# Stepwise replacements in a minibinder against an HTH merR-type domain-containing protein

The target was an HTH merR-type domain-containing protein.

Target sequence: MKYKNMLNYDTTVKVNPYFMNLAKVSELTKVSPRMLRYYENLGLIQPHRASNNYRSYTQKDIENIKKIKILNDAGMNLKDIHVLLPCFDLDERVFTLCPVVQEKLQTELKHVSDQLNKLQTSQSLLQSFLAKGKAESTNI

Starting binder sequence: SVVLEFIDIQVRAKNKKEALEVLKEIVKLFGLEDAEIKVKRDGDDLIFTLKNDNMKAKFVIYEDDDKWQVDVNITILEYEDEEQ

Predicted structure:
Amino acid sequence: MKYKNMLNYDTTVKVNPYFMNLAKVSELTKVSPRMLRYYENLGLIQPHRASNNYRSYTQKDIENIKKIKILNDAGMNLKDIHVLLPCFDLDERVFTLCPVVQEKLQTELKHVSDQLNKLQTSQSLLQSFLAKGKAESTNI
Amino acid sequence: SVVLEFIDIQVRAKNKKEALEVLKEIVKLFGLEDAEIKVKRDGDDLIFTLKNDNMKAKFVIYEDDDKWQVDVNITILEYEDEEQ
């Protein structure tokens, strides 16, 4: 490669690589580099380590990272996501509903529904305060 | 027509100071001294995004196994087909 050995450091340079480094993967998936290493530490992904100990990601790793991000953004914790990954289709965003998957999705739906109810109650309370507190400067 | 080139660079530095020197050398090598720069800190990670009209470079500088890693992705956007 024309860029190798132009630096004062022992450097790995790849042009249009099939395998990707951490910076490229973070850019493609919108997952921070620190979070990507956390996924690895939890065993959710296992990127290859080249002989020079550099992280190298496959397309399958990218697909799994995208699945993890979608489910985590929906409110699922990373440890539960590990169980769900084999049953989640990234392109159609659907699950194969085995009993374990169904139970975890129902539990998360209940949690989200409870939080929605709390927010709706808070909204109603604030609306009531505004309606009842109007008067001080308008009694001319 | 436009040909895109993606360049991945990986350098393992012995400390953070050397990792930042590697960043400066790569910026110089690719002519990114005057690029728009965005710097983000995420814990101990340093993330640099440099962008000009022709090129975007993302640098991730982080500690790994008592060393400091520099991972770089460079995307070349306006690479024209040769007229040959």

All structures and effects on binding described here were predicted by computation, not measured in an experiment.

## Step 1: D45P+D71L

In the starting binder, D45 formed a salt bridge with target R37, while D71 lay against target N21 and L22 and hydrogen-bonded to the L22 backbone. The predicted effect of D45P+D71L was strongly negative, and the starting design remained the parent sequence. The variant could not be placed reliably on the target. Proline may have disturbed its strand, and leucine cannot accept a side-chain hydrogen bond, so either could have been responsible.

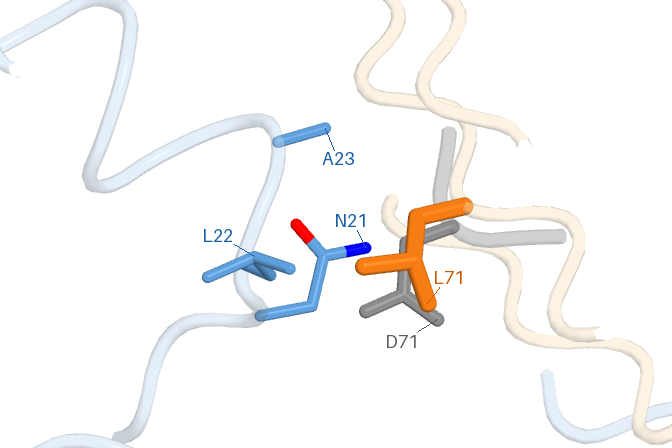
D71L, with the variant laid onto the parent's pose, showing the old side chain in gray, the new one in orange and target N21, L22 and A23 in blue. Throughout, dashed lines are the polar contacts of just the one model drawn; the description keeps to bonds found in a majority of the models.

## Step 2: V22A+L29E

On the binder's first helix, V22 touched target Y9, and L29 touched target Y3 and M6. V22A+L29E had an essentially neutral predicted effect and was not kept. The alanine only grazed Y9, while the glutamate still reached Y3. Binder F6 also lost its hydrogen bonds to target N16, so both the helix contacts and this end of the first strand seemed to tolerate some loosening.

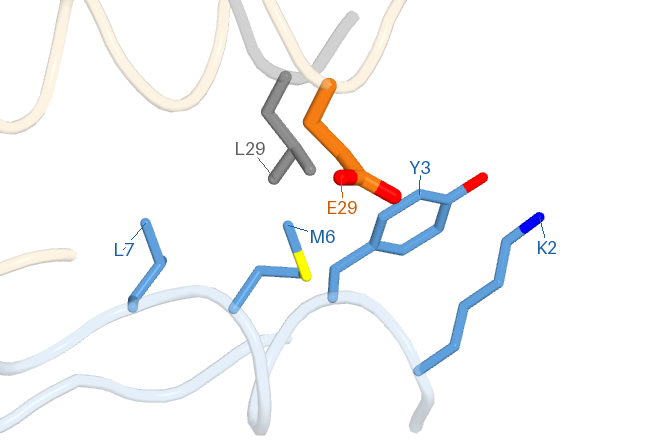
L29E beside target K2, Y3, M6 and L7.

## Step 3: E18L+Y62Q

Binder E18, in the first helix, rested against target Y9. Y62, in the binder's fourth strand, contacted target L22 and R37 and hydrogen-bonded to R55. For E18L+Y62Q the predicted effect was strongly negative, leaving the parent sequence in place. No dependable complex emerged. Removing the aromatic ring from L22 and R37 was a plausible cause, though the helix replacement may have contributed.

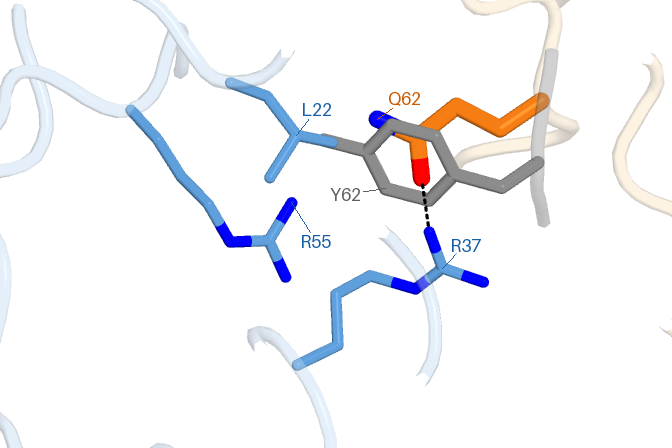
Y62Q with target L22, R37 and R55.

## Step 4: V11E+G43A+Q69N

V11, in the binder's first strand, touched target Y9 and T11. Its loop residue G43 brushed target R34, and Q69, in its fifth strand, leaned on target Y54. Together the replacements were about neutral in predicted effect, and none was retained.

The binder shifted, with E11 forming a salt bridge to target K2, A43 still skimming R34 and N69 making no lasting contact. New contacts to target R49 and N53 may have offset those lost at V15 and N16.

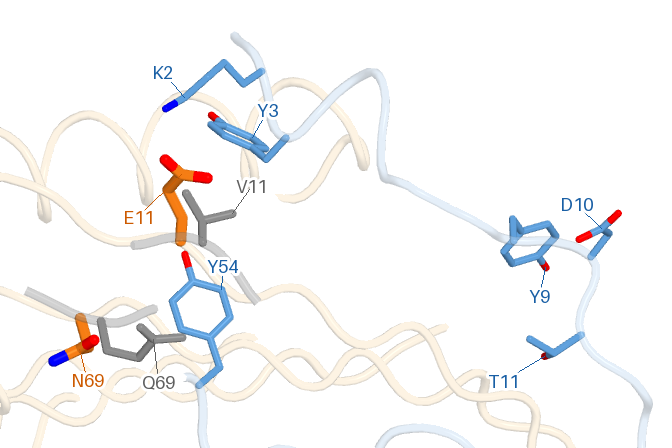
V11E+Q69N among target K2, Y9, T11 and Y54.

## Step 5: I7V+Y62F

I7, in the binder's first strand, contacted target Y3, while binder Y62 lay against target L22 and R37 and hydrogen-bonded to R55. The predicted effect of I7V+Y62F was positive, and this variant became the parent sequence.

Valine still reached Y3, and phenylalanine kept the L22 and R37 contacts without the R55 bond, suggesting that the ring mattered more than the hydroxyl. Binder R12 gained hydrogen bonds to target N52 and Y54, as binder Q10 lost its own to Y54. The gain could not be assigned to either replacement alone.

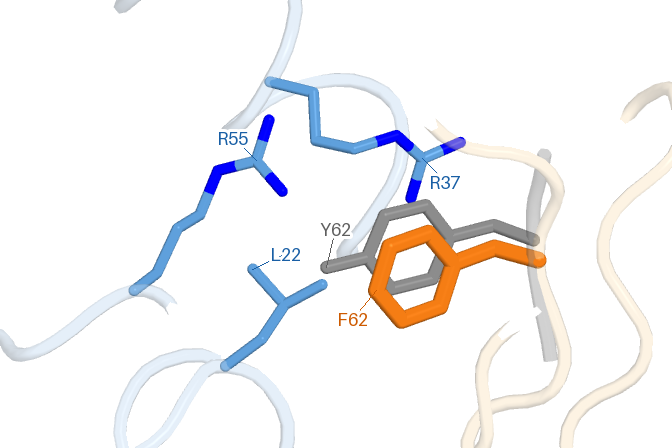
Y62F with target L22, R37 and R55.

## Step 6: D8S+D71E

Binder D8 paired backbone to backbone with target K14, touched P17 and N21, and hydrogen-bonded to the N21 backbone. Binder D71, in the fifth strand, bonded to the adjacent backbone of target L22. D8S+D71E gave a negative predicted effect and was dropped.

Serine preserved the strand pairing but exchanged the other contacts for target F19. Glutamate bonded to the backbones of target L22 and A23, yet binder I9 lost its backbone bond to target N21. The original aspartates probably fitted this stretch of main chain better.

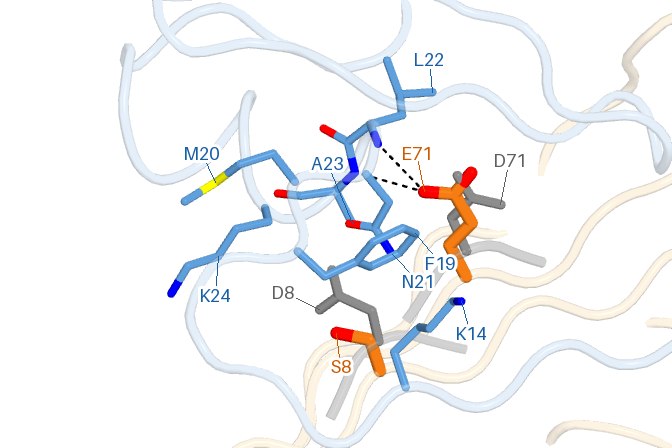
D8S+D71E near target K14, F19, N21, L22 and A23.

## Step 7: F6L+E25T+V60I

The backbone of binder F6 hydrogen-bonded to target N16, helix residue E25 grazed target Y9, and V60, in the fourth strand, sat against target A23 and P33. The predicted effect of replacing them was negative, so the parent sequence stood.

Isoleucine retained the valine's partners, and threonine only skimmed target L7. Leucine lost the N16 bonds, while binder D8 let go of target P17 and the N21 backbone. Fraying of the first strand may have contributed, although losing the N16 bonds had been tolerated in steps 2 and 4.

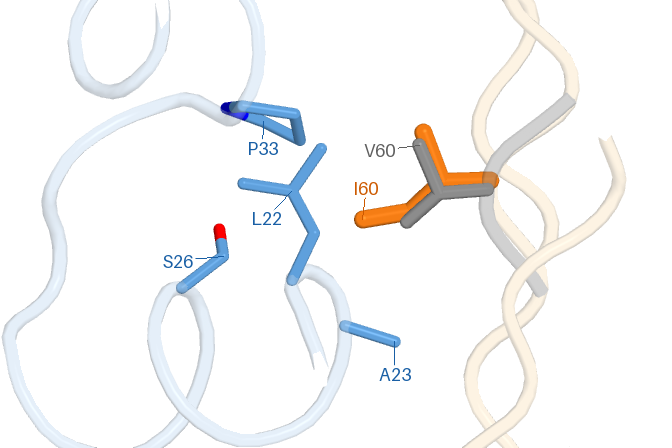
V60I against target L22, A23, S26 and P33.

## Step 8: F6H+F30W+V60M

Here the binder positions were F6, bonded to target N16; F30, on the helix against target Y3; and V60, beside target A23 and P33. A strongly negative predicted effect ruled out F6H+F30W+V60M.

Histidine kept the N16 bonds and also bonded to target K24, tryptophan moved to target K2, and methionine additionally reached target S26. Binder K58 lost its hydrogen bond to S26 and its salt bridge with target E27. The longer methionine may have displaced that lysine, but its effect was not isolated.

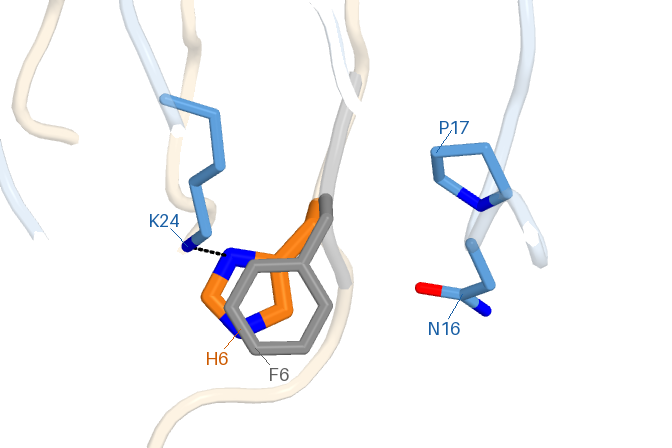
F6H beside target N16, P17 and K24.

## Step 9: I9A+I47E+D71H

Binder I9 touched target V13 and made a backbone hydrogen bond to N21. I47, in the binder's third strand, covered target P33, and binder D71 engaged target N21 and L22. This combination was strongly negative in predicted effect and was discarded. With the binder's placement uncertain, I could only infer that it suffered from lost hydrophobic contact, a charge against P33 or the missing aspartate.

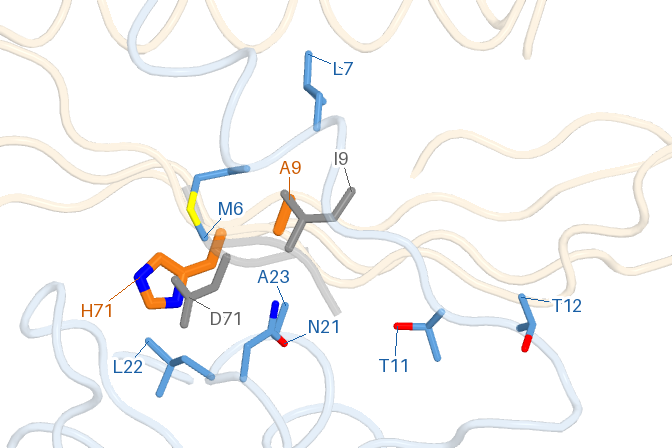
I9A+D71H with target T11, T12, N21, L22 and A23.

## Step 10: E5Y+D64K+N73M

Binder E5 lay against target V15, binder D64 formed salt bridges with target R49 and R55, and binder N73 touched target A23 and K24. Replacing them produced a strongly negative predicted effect, and the parent sequence was unchanged. The modelled complex was too uncertain to read. Putting lysine opposite the arginines was the likeliest problem, although the other, bulkier side chains could also have interfered.

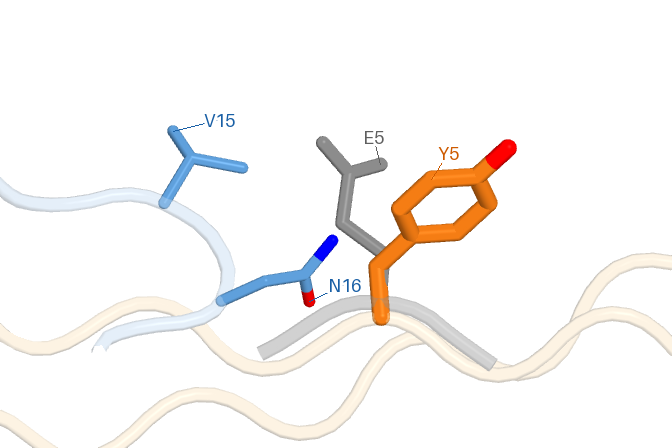
E5Y near target V15 and N16, with the variant laid onto the parent's pose.

## Step 11: D8E+V11A+D71I

Binder D8 and D71 hydrogen-bonded to the backbones of target N21 and L22, respectively, and binder V11 touched target Y9 and T11. D8E+V11A+D71I had a negative predicted effect and was not carried forward.

Glutamate preserved the contacts of D8 and added target M20. Alanine lost Y9 but made a backbone bond to target Y54. Isoleucine also reached Y54 but gave up the L22 hydrogen bond, and bonds from binder I9 and Q10 to target N21 and R55 disappeared. The added contacts apparently did not repay these polar losses.

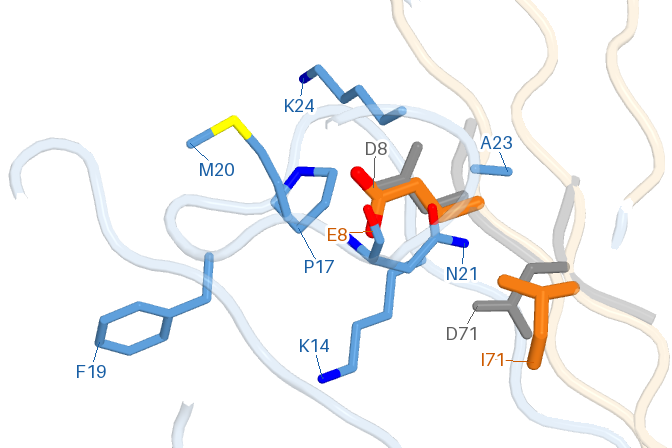
D8E+D71I around target K14, P17, M20 and N21.

## Step 12: D71F+V72I

These positions were neighbors in the binder's fifth strand, where D71 bonded to the backbone of target L22 and V72 used its own backbone to bond to target N21. The predicted effect was negative, and the parent sequence stayed.

Isoleucine kept the N21 bond. Phenylalanine touched target N21, L22 and Y54 without the L22 hydrogen bond, and binder Q69 lost contact with Y54. As in step 11, a hydrophobic side chain seemed a poor substitute for the aspartate.

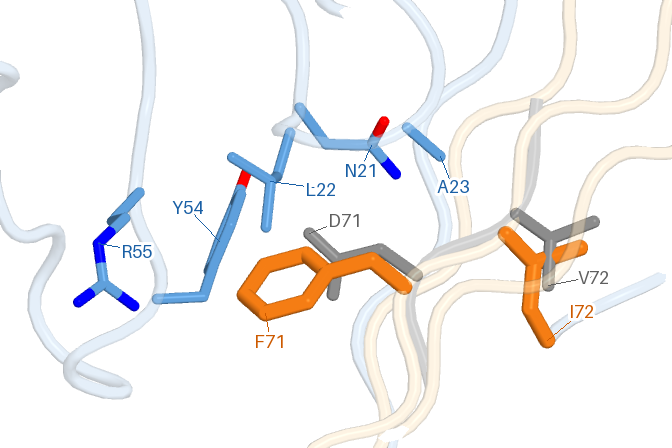
D71F+V72I beside target N21, L22, Y54 and R55.

## Step 13: E18S+D71F

Binder E18 rested on target Y9, and binder D71 on target N21 and L22. E18S+D71F proved strongly negative in predicted effect and was set aside. No trustworthy arrangement of the partners was found. Since D71F had done less harm alongside V72I, either serine weakened the helix or its contact with Y9, or V72I had perhaps cushioned the earlier variant.

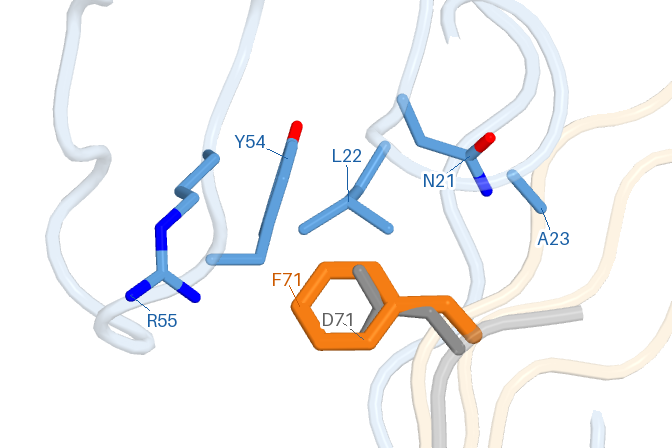
D71F with target N21, L22, A23, Y54 and R55.

## Step 14: V11T+E25D+N73S

Binder V11 contacted target Y9 and T11, binder E25 only brushed Y9, and binder N73 lay against target A23 and K24. With a positive predicted effect, V11T+E25D+N73S became the new parent sequence.

The new threonine both touched and hydrogen-bonded to target T11. Aspartate skimmed target L7, and serine kept the A23 and K24 contacts. Threonine retains valine's strand-favoring branched shape while adding a hydroxyl, a plausible but unisolated source of the gain. The improvement came even though binder E18 left target Y9 and binder D8 lost its bond to the target N21 backbone.

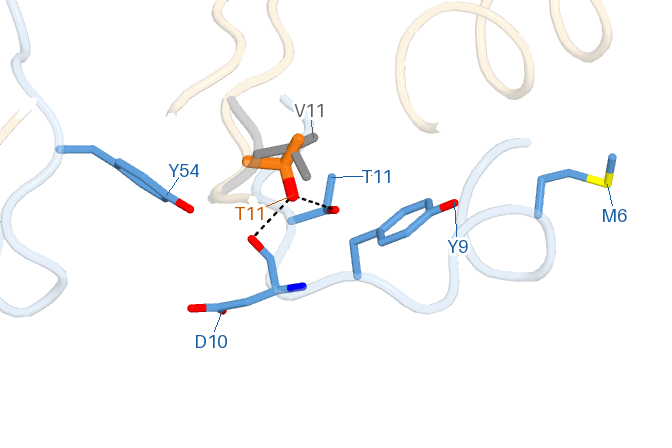
V11T among target M6, Y9, D10, T11 and Y54.

## Step 15: E5F+V7E

In the binder's first strand, E5 touched target V15 and V7 touched target Y3. The predicted effect of E5F+V7E was negative, and neither was kept.

Phenylalanine still met V15, but glutamate found no stable partner. Binder F6 lost its bonds to target N16, binder D8 left target P17, and binder R12 came close to the likewise positive target R49. Exchanging a hydrophobic contact for a charge may have unsettled the strand.

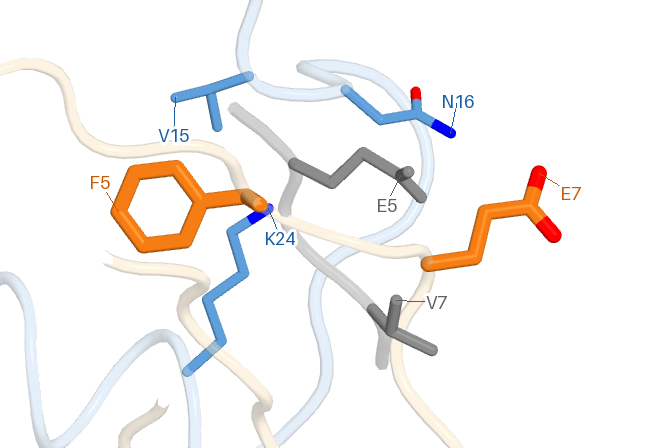
E5F+V7E near target V15, N16 and K24, with the old binder laid onto the new pose.

## Step 16: F6I+E18L+D42G

Binder F6 bonded through its backbone to target N16 and touched K24, while binder E18 no longer had a consistent partner. D42, in the binder's second strand, hydrogen-bonded to target S32 and formed a salt bridge with R34. The predicted effect was about neutral, and the parent sequence was retained.

Isoleucine kept the N16 bonds and touched target P17, leucine made no lasting contact, and glycine merely grazed R34. Either the D42 interactions contributed little, or gains elsewhere, including a hydrogen bond from binder T11 to target N8, compensated.

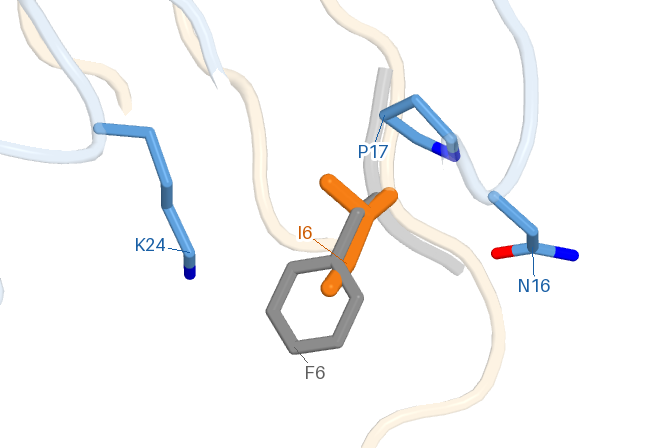
F6I beside target N16, P17 and K24.

## The resulting design and what the target favored

The best design came from step 14 and carried I7V+V11T+E25D+Y62F+N73S. Its predicted binding was far better than that of the starting design, and its interface was modelled with confidence.

Final binder sequence: SVVLEFVDIQTRAKNKKEALEVLKDIVKLFGLEDAEIKVKRDGDDLIFTLKNDNMKAKFVIFEDDDKWQVDVSITILEYEDEEQ

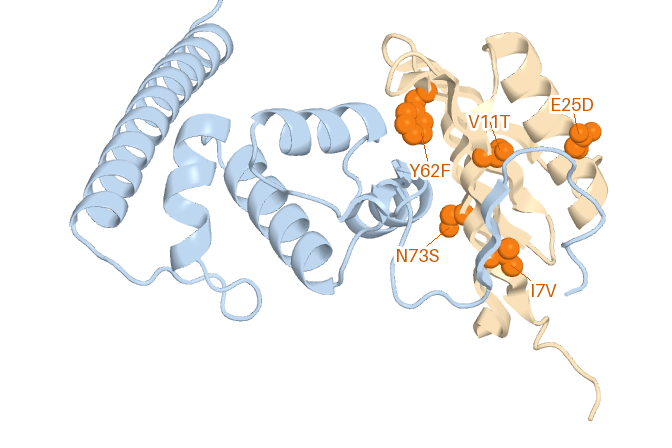
The whole final complex, with the target in pale blue, the binder in pale orange and side chains that differ from the start as orange spheres.

The predictions favored a binder whose first strand paired with the target's backbone, with binder positions 6, 8 and 10 opposite target N16, K14 and T12. Along that strand, the best design had branched hydrophobic residues at 7 and 9 against target Y3 and V13, aspartate at 8, and threonine at 11 facing target T11.

Across the rest of the binder's sheet, they favored phenylalanine at 62 against target L22 and R37, compact hydrophobic residues at 47 and 60 around target P33, and a small polar residue at 73. Every variant that replaced binder D71 did worse, although always alongside other replacements, suggesting that a short carboxylate suited the target L22 backbone. Complementary charges completed the interface, with binder D45 facing target R37, D64 facing target R49 and R55, and K58 facing target E27.

Combinations that changed binder positions 22, 29, 42, 43 or 69 were tolerated. The predictions disfavored those that put proline at 45, enlarged position 60, removed the ring at 62, reversed the charge at 64, placed a charge at 7 or 47, or made position 71 hydrophobic.